# Reading an antibody interface on an acidic antitoxin

Our target is the antitoxin component of a toxin-antitoxin system from Eubacteriales, a ribbon-helix-helix domain protein.

Target sequence: MVKDAYDMFFKNISMQFHDDSLVNALVEDAEELAKYGEKRVALENFLENVLANEVTISKEAVTLAEKAFSDAPNDYDIEIINELKKTDVT

Starting antibody Fv: VH: QVQLVQSGAEVKKPGASVKVSCKASGYRFRSYSAHWVRQAPGQRPEWMGWIFFYINIIKYSQKFQDRVNLTRDTSASTVFMELINLRFEDTAIYYCIRGAGFNPWGQGTLVTVSS VL: EIVLTQSPLSLPVTLGQPASISCRSSQDLDDDDGNTNLNWFQQRPGQSPRRLIYKVSNRDSGVPDRFSGSGSGTDFTLRISRVEAEDIGVYYCMQKEDVILTFGQGTRLEIK

Backbone model:
């Protein structure tokens, strides 16, 4: 997983959603999973919850997430990114 | 929205076991985690453990680790807490709680241990 | 093994007046990154607890602005600027370290 893109992704999220208690809770879940598991799984978990809660993240954030997965793409992560691109109108 | 619905109240004898279910709706099950907390009458909430739905990561309270078992059924969007070798002091309301944001809480499951 | 000690344990208050609840930790709660995961919960009679404040001072969604949190290190405070009838209940501080949760003993808020 591309670490710089991962870090930039969550920095982007933090800046956009600093007052959003739902998104902050989702970030907290991802941080715990990254601590006990893998950062790739943490990013997958966060993005699944973004989709499930209909949170609109920026086009820049979607691009960063795609870049974070780019070193070892798989069908699951590609599907997540494609779903995010369908909902990103900004 | 996200909801956690727990199984109904139970009355048990000392030495028995109880298995409380917690069914999630309104989110993708594998993407959430859950805490289990109990609250005896007039007492503070007491953390029992935590389970992550996506991968099999489970953490237990040191106090309960020999008697509690957390499991999940991802196809049913359900987590389970089993507590064995019940004692009178295990009488409490048992809650499942969404790990992120502590919202929602399940409605609670009263477990009464009496002879 | 963090212990959270709340004071007072019972807080009688007149409607419309301010209330303050203290939470003291046995250990410094600031993590290596300077973050402090100290939270406040409200439990109304017959209900499950509801989070009011997270990370010391951030109000949760839908929490009225009369609730505020402050503090650092080992000493933390929940303040209600003007108590309303629906504020009756028990207030808990709670510390989260990783996924481990530790609750204070609670402060029961009552109307005089």
């Amino acid at each position: 997983m591309v670490k710089d893109a991962y870090d930039m992704f969550f920095k982007n999220i933090s800046m956009q959603f600093h007052d959003d208690s739902l998104v902050n809770a989702l970030v907290e879940d991802a941080e715990e999973l990254a601590k006990y598991g893998e950062k790739r799984v943490a990013l997958e978990n966060f993005l699944e919850n973004v989709l499930a809660n209909e949170v609109t993240i920026s086009k820049e954030a979607v691009t960063l997430a795609e870049k974070a997965f780019s070193d070892a793409p798989n069908d699951y992560d590609i599907e997540i990114i494609n779903e995010l691109k369908k909902t990103d109108v900004t | 929205q996200v909801q956690l619905v727990q199984s109904g109240a139970e009355v048990k004898k000392p030495g028995a076991s109880v298995k409380v279910s917690c069914k999630a709706s309104g989110y993708r099950f594998r993407s959430y985690s859950a805490h289990w907390v109990r609250q005896a009458p007039g007492q503070r909430p007491e953390w029992m453990g935590w389970i992550f739905f996506y991968i099999n990561i489970i953490k237990y309270s040191q106090k309960f680790q020999d008697r509690v078992n957390l499991t999940r059924d991802t196809s049913a969007s359900t987590v389970f807490m089993e507590l064995i070798n019940l004692r009178f002091e295990d009488t409490a309301i048992y809650y499942c709680i969404r790990g992120a944001g502590f919202n929602p809480w399940g409605q609670g499951t009263l477990v009464t241990v009496s002879s | 093994e963090i212990v959270l000690t709340q004071s007072p344990l019972s807080l009688p208050v007149t409607l419309g007046q301010p209330a303050s609840i203290s939470c003291r930790s046995s250990q410094d709660l600031d993590d290596d990154d300077g973050n402090t995961n100290l939270n406040w919960f409200q439990q109304r009679p017959g209900q499950s607890p509801r989070r009011l404040i997270y990370k010391v001072s951030n109000r949760d969604s839908g929490v009225p602005d009369r609730f505020s949190g402050s503090g650092s290190g080992t000493d933390f405070t929940l303040r209600i600027s003007r108590v309303e009838a629906e504020d009756i209940g028990v207030y808990y501080c709670m510390q989260k370290e990783d996924v481990i949760l530790t609750f204070g003993q609670g402060t029961r808020l009552e109307i005089k």

The site we are looking at is mostly helical and runs roughly from target H18 to A52. It is rich in acids, including E28, D29, E31, E32, E38 and E48, with L26, L33, Y36 and V41 providing hydrophobic surface.

Every structure and outcome here comes from computational prediction, and none is confirmed by experiment. Numbering is sequential along each chain. Antibody residues are marked heavy or light, and unmarked ones belong to the target. We compare each mutant with the baseline, the best design so far.

## 1. Heavy S31R and light K55V

We begin with heavy S31R in CDR-H1 and light K55V in CDR-L2. The starting antibody has no reliable placement on the target, so neither old residue has known contacts.

The mutant scores below the baseline, and we discard it. It has no reliable placement either, which leaves us without a structural explanation.

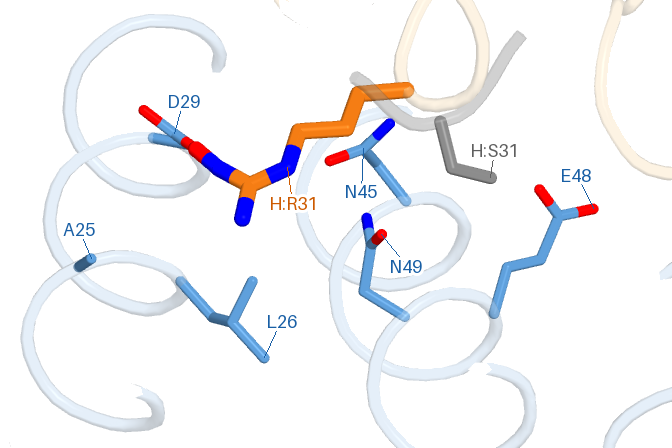
Heavy S31R is shown near target D29, N45, E48 and N49, with the old side chain gray, the new one orange and the target's residues blue. Dashes in these pictures mark polar contacts in a single prediction; a bond that most other predictions lack is treated as absent in the text.

## 2. Light I100T and L101Y

Now take two neighbors in CDR-L3, light I100T and light L101Y, again with no contacts to go on.

Computed binding goes up sharply, and this becomes our baseline. The antibody settles into a defined pose, where light Y101 hydrogen-bonds to E32 and light T100 has no lasting contact. Tyrosine offers a carboxylate the hydroxyl that leucine lacks, a plausible reason, although the two substitutions arrive together.

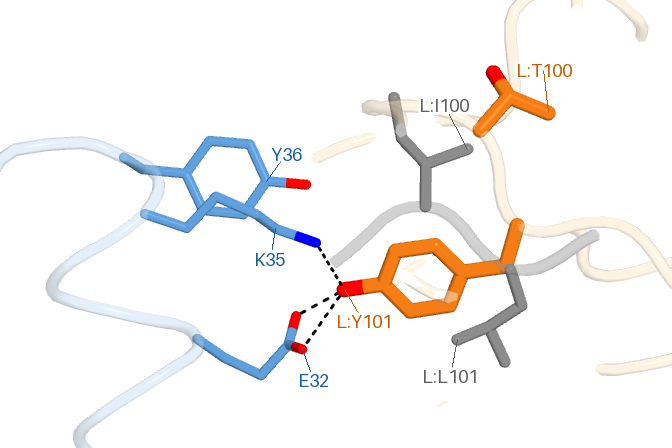
Light L101Y and I100T are overlaid with target E32, K35 and Y36.

## 3. Heavy S33T, Y54N and G101S, light V99N

Heavy S33, in CDR-H1, hydrogen-bonds to D29 through both side chain and backbone. Heavy Y54, in CDR-H2, lies against V41, E44, E48 and Y76, hydrogen-bonding to E44 and Y76. Heavy G101 grazes E28, and light V99 rests on Y36. They become threonine, asparagine, serine and asparagine, respectively.

This set is predicted to boost binding, so all four stay. Heavy T33 keeps both bonds and adds packing against D29, heavy S101 meets A25, and light N99 remains on Y36. Heavy N54 gives up the tyrosine's contacts, but heavy W50 gains a hydrogen bond to E32, and heavy F52 and I57 reach V41. A closer fit around D29 and E32 may outweigh the loss.

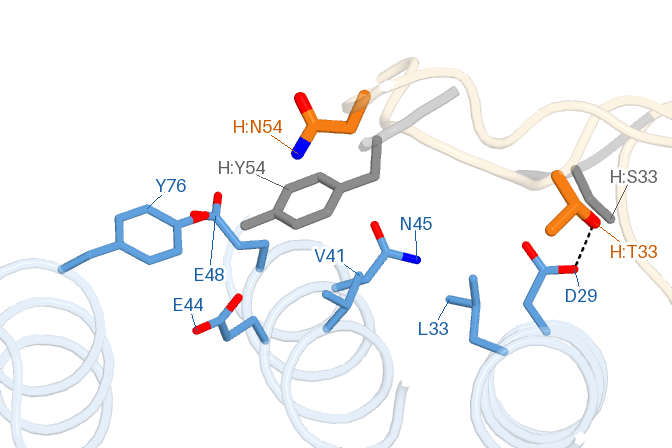
Heavy Y54N and S33T appear with target D29, V41, E44, E48 and Y76.

## 4. Heavy R28Q and K59R

Heavy R28, in CDR-H1, forms a salt bridge with E54 and a hydrogen bond to the A52 backbone, while heavy K59, in CDR-H2, leans on Y36. We substitute glutamine and arginine.

The pair is predicted to be harmless but no help, so the baseline stands. Heavy R59 still leans on Y36, and heavy Q28 only brushes N49 and A52. That salt bridge seems dispensable.

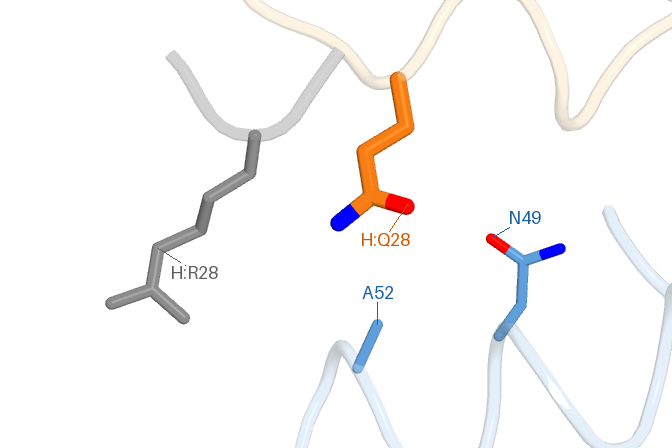
Heavy R28Q is overlaid beside target N49 and A52.

## 5. Heavy T33G and light K55M

Heavy T33G changes the residue bonded to D29, and light K55M changes a lysine that forms a salt bridge with E31.

Computed binding goes down steeply, and we keep neither. The model can no longer place the antibody with confidence. Glycine has no hydroxyl and methionine no charge, so two acids probably lose side-chain partners at once.

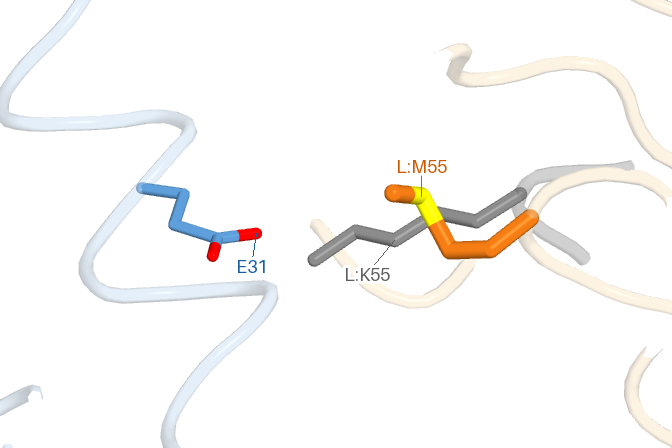
Light K55M is laid onto the baseline's pose beside target E31.

## 6. Heavy I57N and light S61Y

Heavy I57, in CDR-H2, sits against E38 and V41, and light S61, in CDR-L2, just reaches S21. Here they become asparagine and tyrosine.

The mutant is far inferior by the score and is dropped. The pose shifts, leaving heavy N57 grazing Y36 and light Y61 grazing S21 and L22. Heavy T33 and H35 pick up bonds to E32, but heavy W50 loses its hold there. Either lost hydrophobic packing or the added bulk could be responsible.

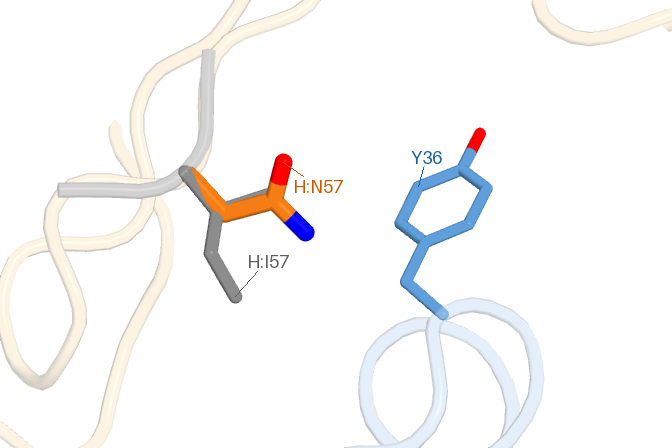
Heavy I57N is overlaid next to target Y36.

## 7. Heavy Y32K and A100V, light S61T and K96R

Heavy Y32 packs against L26. Heavy A100, in CDR-H3, nestles against E28 and E32, its backbone bonded to D29. Light S61 skims S21, and light K96 pairs with E28 while its backbone bonds to K35. We put in lysine, valine, threonine and arginine, in that order.

The combination is predicted to be very harmful, with no dependable pose, so we leave it behind. Branched valine may not fit where alanine does, but four substitutions prevent a firm assignment.

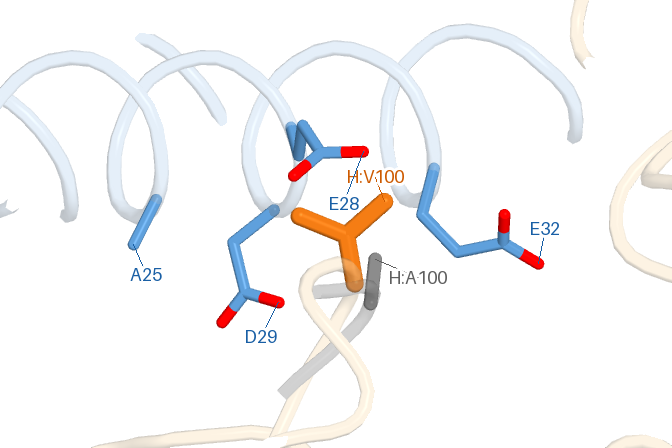
Heavy A100V is laid onto the baseline's pose among target A25, E28, D29 and E32.

## 8. Heavy N103D and light D32S

Next come heavy N103D in CDR-H3 and light D32S in CDR-L1. Neither old residue touches the target consistently.

This mutant scores above the baseline and replaces it. The new residues also stay out of contact, although heavy R28 gains a salt bridge with E48 and light Y101 now packs against E32. Any effect is presumably indirect, and the contacts do not reveal its cause.

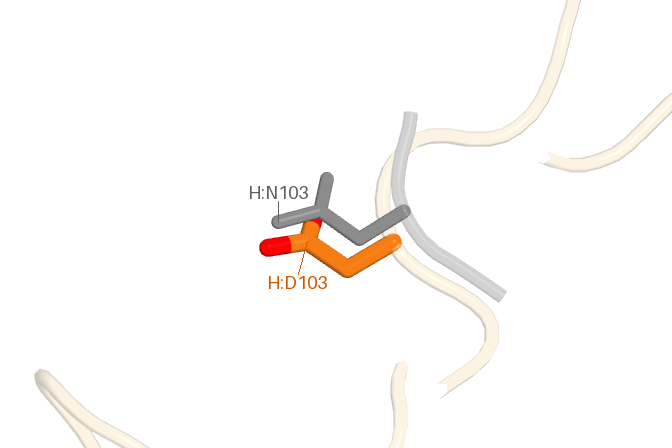
Heavy N103D is shown with no target residue close enough to draw.

## 9. Heavy Y32Q and K59T

Consider heavy Y32Q, where the CDR-H1 ring lies on L26 and D29, together with heavy K59T, where the lysine lies on Y36.

They are predicted to diminish binding greatly, and we set them aside. Heavy Q32 loses steady contact, and heavy T59 hardly reaches Y36. Despite some new contacts elsewhere, heavy R28 and S31 lose bonds to N45, E48 and N49. The ring may help seat the whole loop, though the shorter threonine could also contribute.

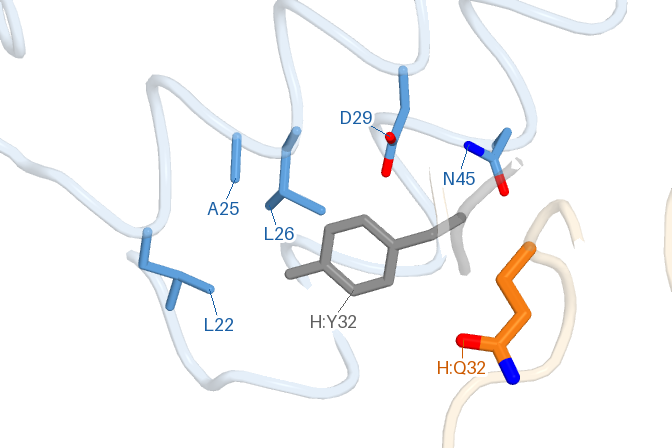
Heavy Y32Q appears with target L22, A25, L26, D29 and N45.

## 10. Heavy I57R and A100Y

Heavy I57R replaces the isoleucine against E38, and heavy A100Y replaces the alanine tucked against E28, D29 and E32.

The result scores far below the baseline and is not kept. No convincing pose remains. Arginine might seem a natural partner for E38, but it comes with a large ring in a tight spot, and crowding is a likely problem.

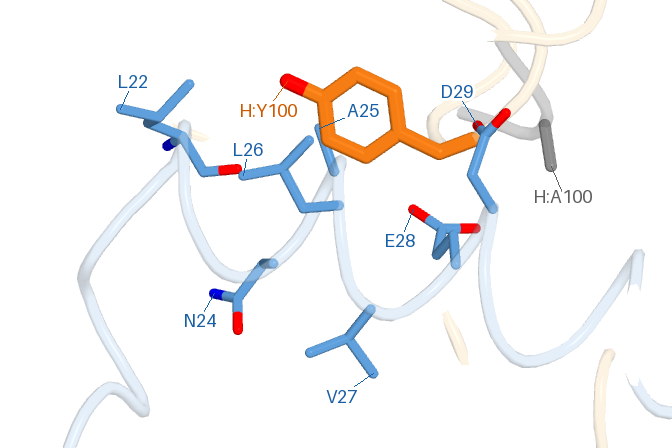
Heavy A100Y is laid onto the baseline's pose near target A25, E28 and D29.

## 11. Heavy F52M, G99S, A100Y and S101A

Heavy F52, which covers L33, V41 and N45, becomes methionine. In CDR-H3, heavy G99 by D29 becomes serine, heavy A100 against the three acids becomes tyrosine, and heavy S101 on A25 becomes alanine.

Computed binding goes down a long way, so the baseline holds. The antibody docks differently: heavy M52 meets L26 and N49, heavy S99 and Y100 skim A52 and L51, and heavy A101 has no stable partner. Again we may infer that the original pose lacks room for a larger CDR-H3.

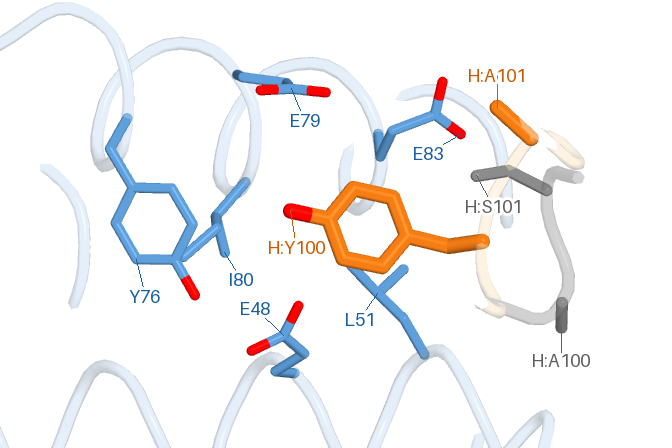
Heavy A100Y and S101A are overlaid with target E48, L51, Y76 and E79.

## 12. Heavy G99D and light Y101L

Heavy G99D alters the glycine at the edge of D29, and light Y101L returns the tyrosine bonded to E32 to its starting identity.

By the score this is much inferior, and it goes no further. The pose becomes uncertain. We have removed a donor for E32 and put an acid near D29, and either could account for the loss.

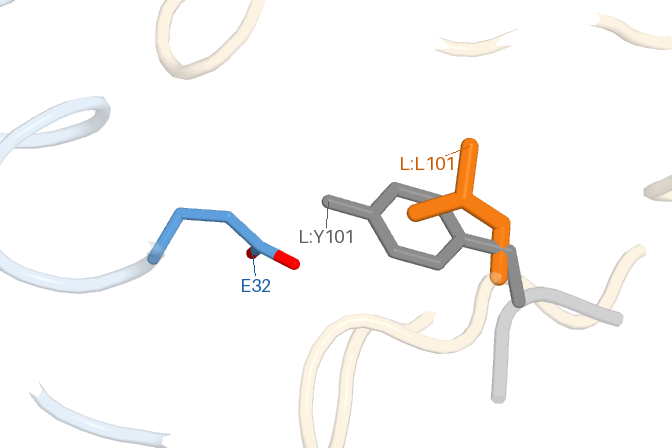
Light Y101L is laid onto the baseline's pose beside target E32.

## 13. Heavy F53P and I57L

Both substitutions lie in CDR-H2. Heavy F53 has no persistent target contact, and heavy I57 rests against E38.

The pair is predicted to be helpful, giving us a new baseline. Heavy L57 keeps the E38 contact, heavy P53 makes none, and heavy R28 actually loses its salt bridge with E48. The contacts do not explain the gain, though proline might stiffen the loop.

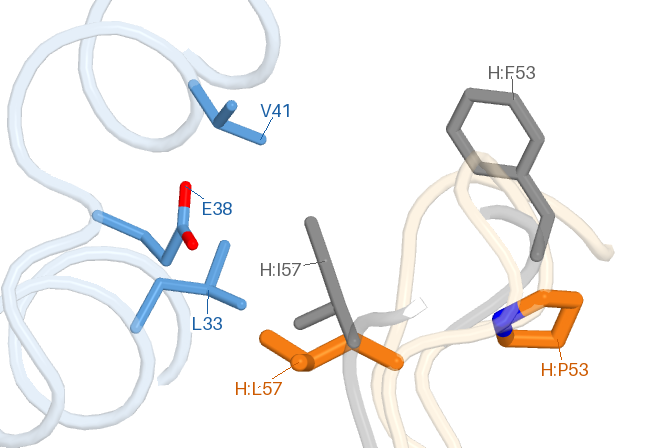
Heavy I57L and F53P appear with target L33, E38 and V41.

## 14. Heavy T33I and light Y101N

Heavy T33I and light Y101N change the side chains that hydrogen-bond to D29 and E32, respectively.

Computed binding goes down, and we retain the baseline. Heavy I33 keeps the backbone bond and packs against E32, but has no hydroxyl for D29. Light N101, apparently too short for E32, merely grazes K35. Light Y54 also loses its bond to N24, and light K96 its salt bridge with E28. Well-placed hydroxyls seem to matter here.

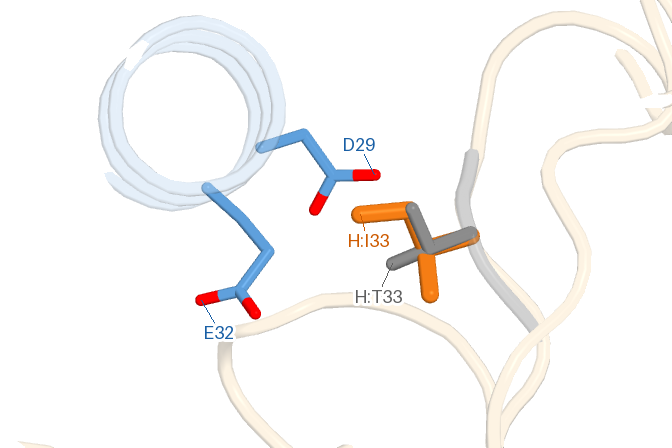
Heavy T33I is shown with target D29 and E32.

## 15. Heavy F52M and light Y54F

Heavy F52 currently packs against L33 and N45, and light Y54, a framework residue, hydrogen-bonds to N24. We try methionine and phenylalanine.

The mutant scores about level with the baseline, which stays. Heavy M52 still covers L33, light F54 packs against N24, and some CDR-H1 contacts rearrange. Hydrophobic packing appears sufficient at both positions, so heavy F52M alone is unlikely to explain mutant 11.

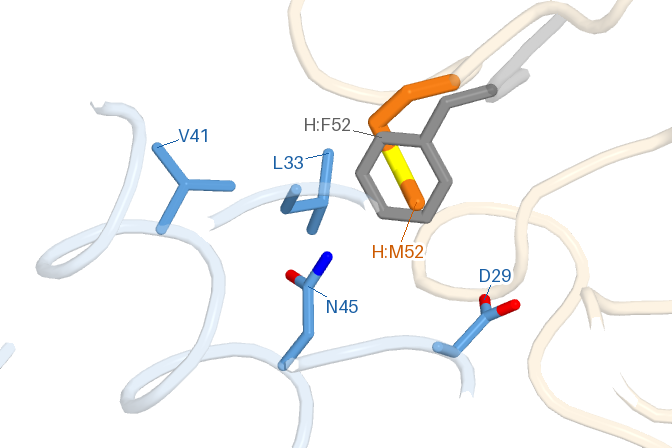
Heavy F52M appears with target D29, L33, V41 and N45.

## 16. Heavy R30Y and S101D

Heavy R30Y replaces a CDR-H1 arginine that forms a salt bridge with E48, and heavy S101D replaces the serine on A25.

Together they are predicted to diminish binding severely, and we take neither. Heavy Y30 has no regular contact. Heavy D101 stays on A25 but sits close to E28, as light D60 now does too. A lost attraction and added repulsion probably combine.

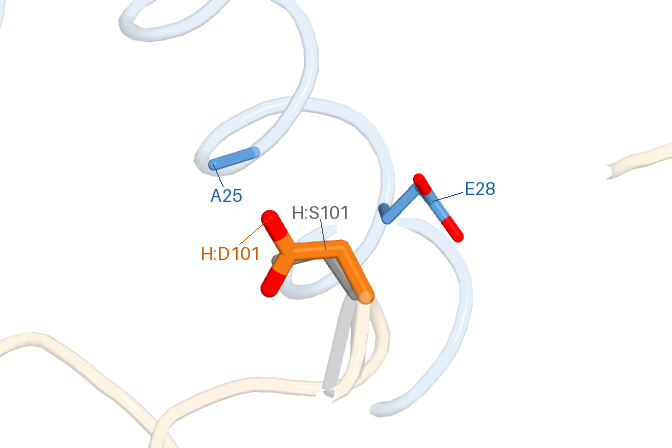
Heavy S101D is shown with target A25 and E28.

## 17. Heavy S101G and light N99V

Heavy S101G and light N99V restore two starting residues. The serine touches A25, while the asparagine packs against Y36 and makes a backbone hydrogen bond to it.

Computed binding is essentially unchanged, and so is our baseline. Heavy G101 just brushes E28, and light V99 just brushes Y36. This hints that mutant 3 owes more to heavy S33T or Y54N, although the background has since changed.

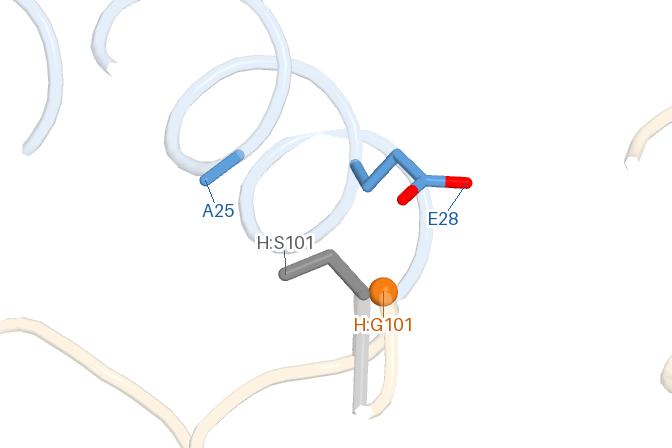
Heavy S101G is shown with target A25 and E28.

## 18. Heavy R28K, S31Y and S101D, light S61N

Heavy R28 bonds to N49 and packs against A52. Heavy S31 bonds to N49 and, through its backbone, to N45. Heavy S101 touches A25, and light S61 skims S21. They become lysine, tyrosine, aspartate and asparagine.

The mutant scores far below the baseline and is rejected. Both hydrogen bonds to N49 disappear, although heavy Y31 keeps its backbone bond and packs against E48 and N49. Light N61 drifts out of contact, and heavy D101 stays on A25. That aspartate, shared with mutant 16, is a suspect but is never tested alone.

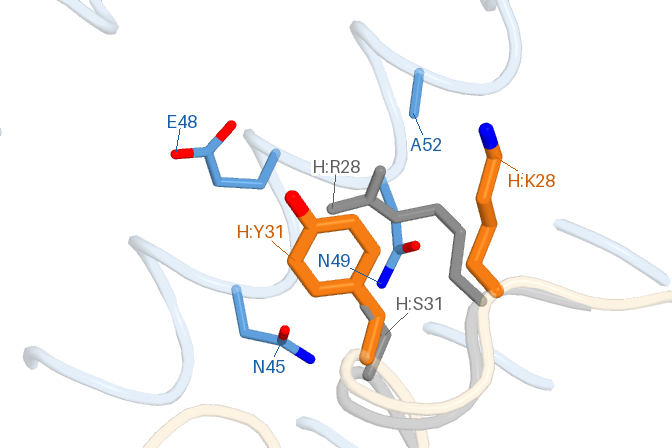
Heavy S31Y and R28K appear with target N45, E48, N49 and A52.

## What this target wants

The best design is mutant 13, which accumulates the substitutions of mutants 2, 3, 8 and 13. It scores far above the starting antibody and has a confidently predicted interface.

Final antibody: VH: QVQLVQSGAEVKKPGASVKVSCKASGYRFRSYTAHWVRQAPGQRPEWMGWIFPNINLIKYSQKFQDRVNLTRDTSASTVFMELINLRFEDTAIYYCIRGASFDPWGQGTLVTVSS VL: EIVLTQSPLSLPVTLGQPASISCRSSQDLDDSDGNTNLNWFQQRPGQSPRRLIYKVSNRDSGVPDRFSGSGSGTDFTLRISRVEAEDIGVYYCMQKEDNTYTFGQGTRLEIK

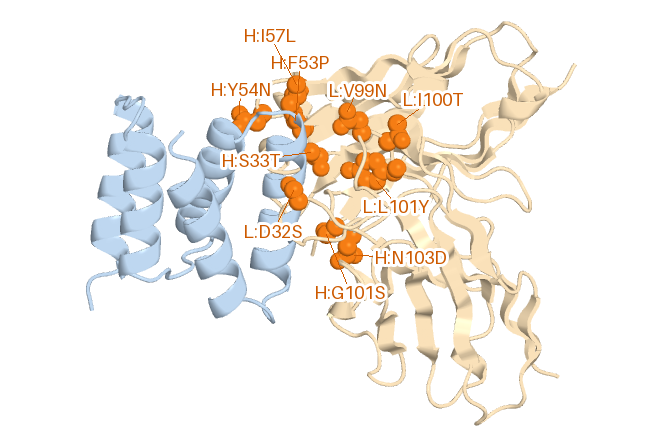
The final complex shows the target in pale blue, the antibody in pale orange and the side chains that differ from the start as orange spheres.

Because the substitutions come in groups, our lessons about single positions are inferences. The predictions favor hydrogen-bond donors for the central acids: heavy T33 for D29, and light Y101 and heavy W50 for E32. Around them, positive side chains meet the other acids, with light R51 and K96 at E28, light K55 at E31 and heavy R30 at E48.

They also favor a small residue at heavy 100, serine or glycine at heavy 101, an aromatic ring at heavy 32 against L26, and hydrophobic side chains at heavy 52 and 57 against L33 and E38. Heavy 28 and light 99 look more forgiving.

What the predictions argue against is bulk at heavy 100, acids at heavy 99 or 101 beside the target's own, and the loss of the hydroxyls that reach D29 and E32.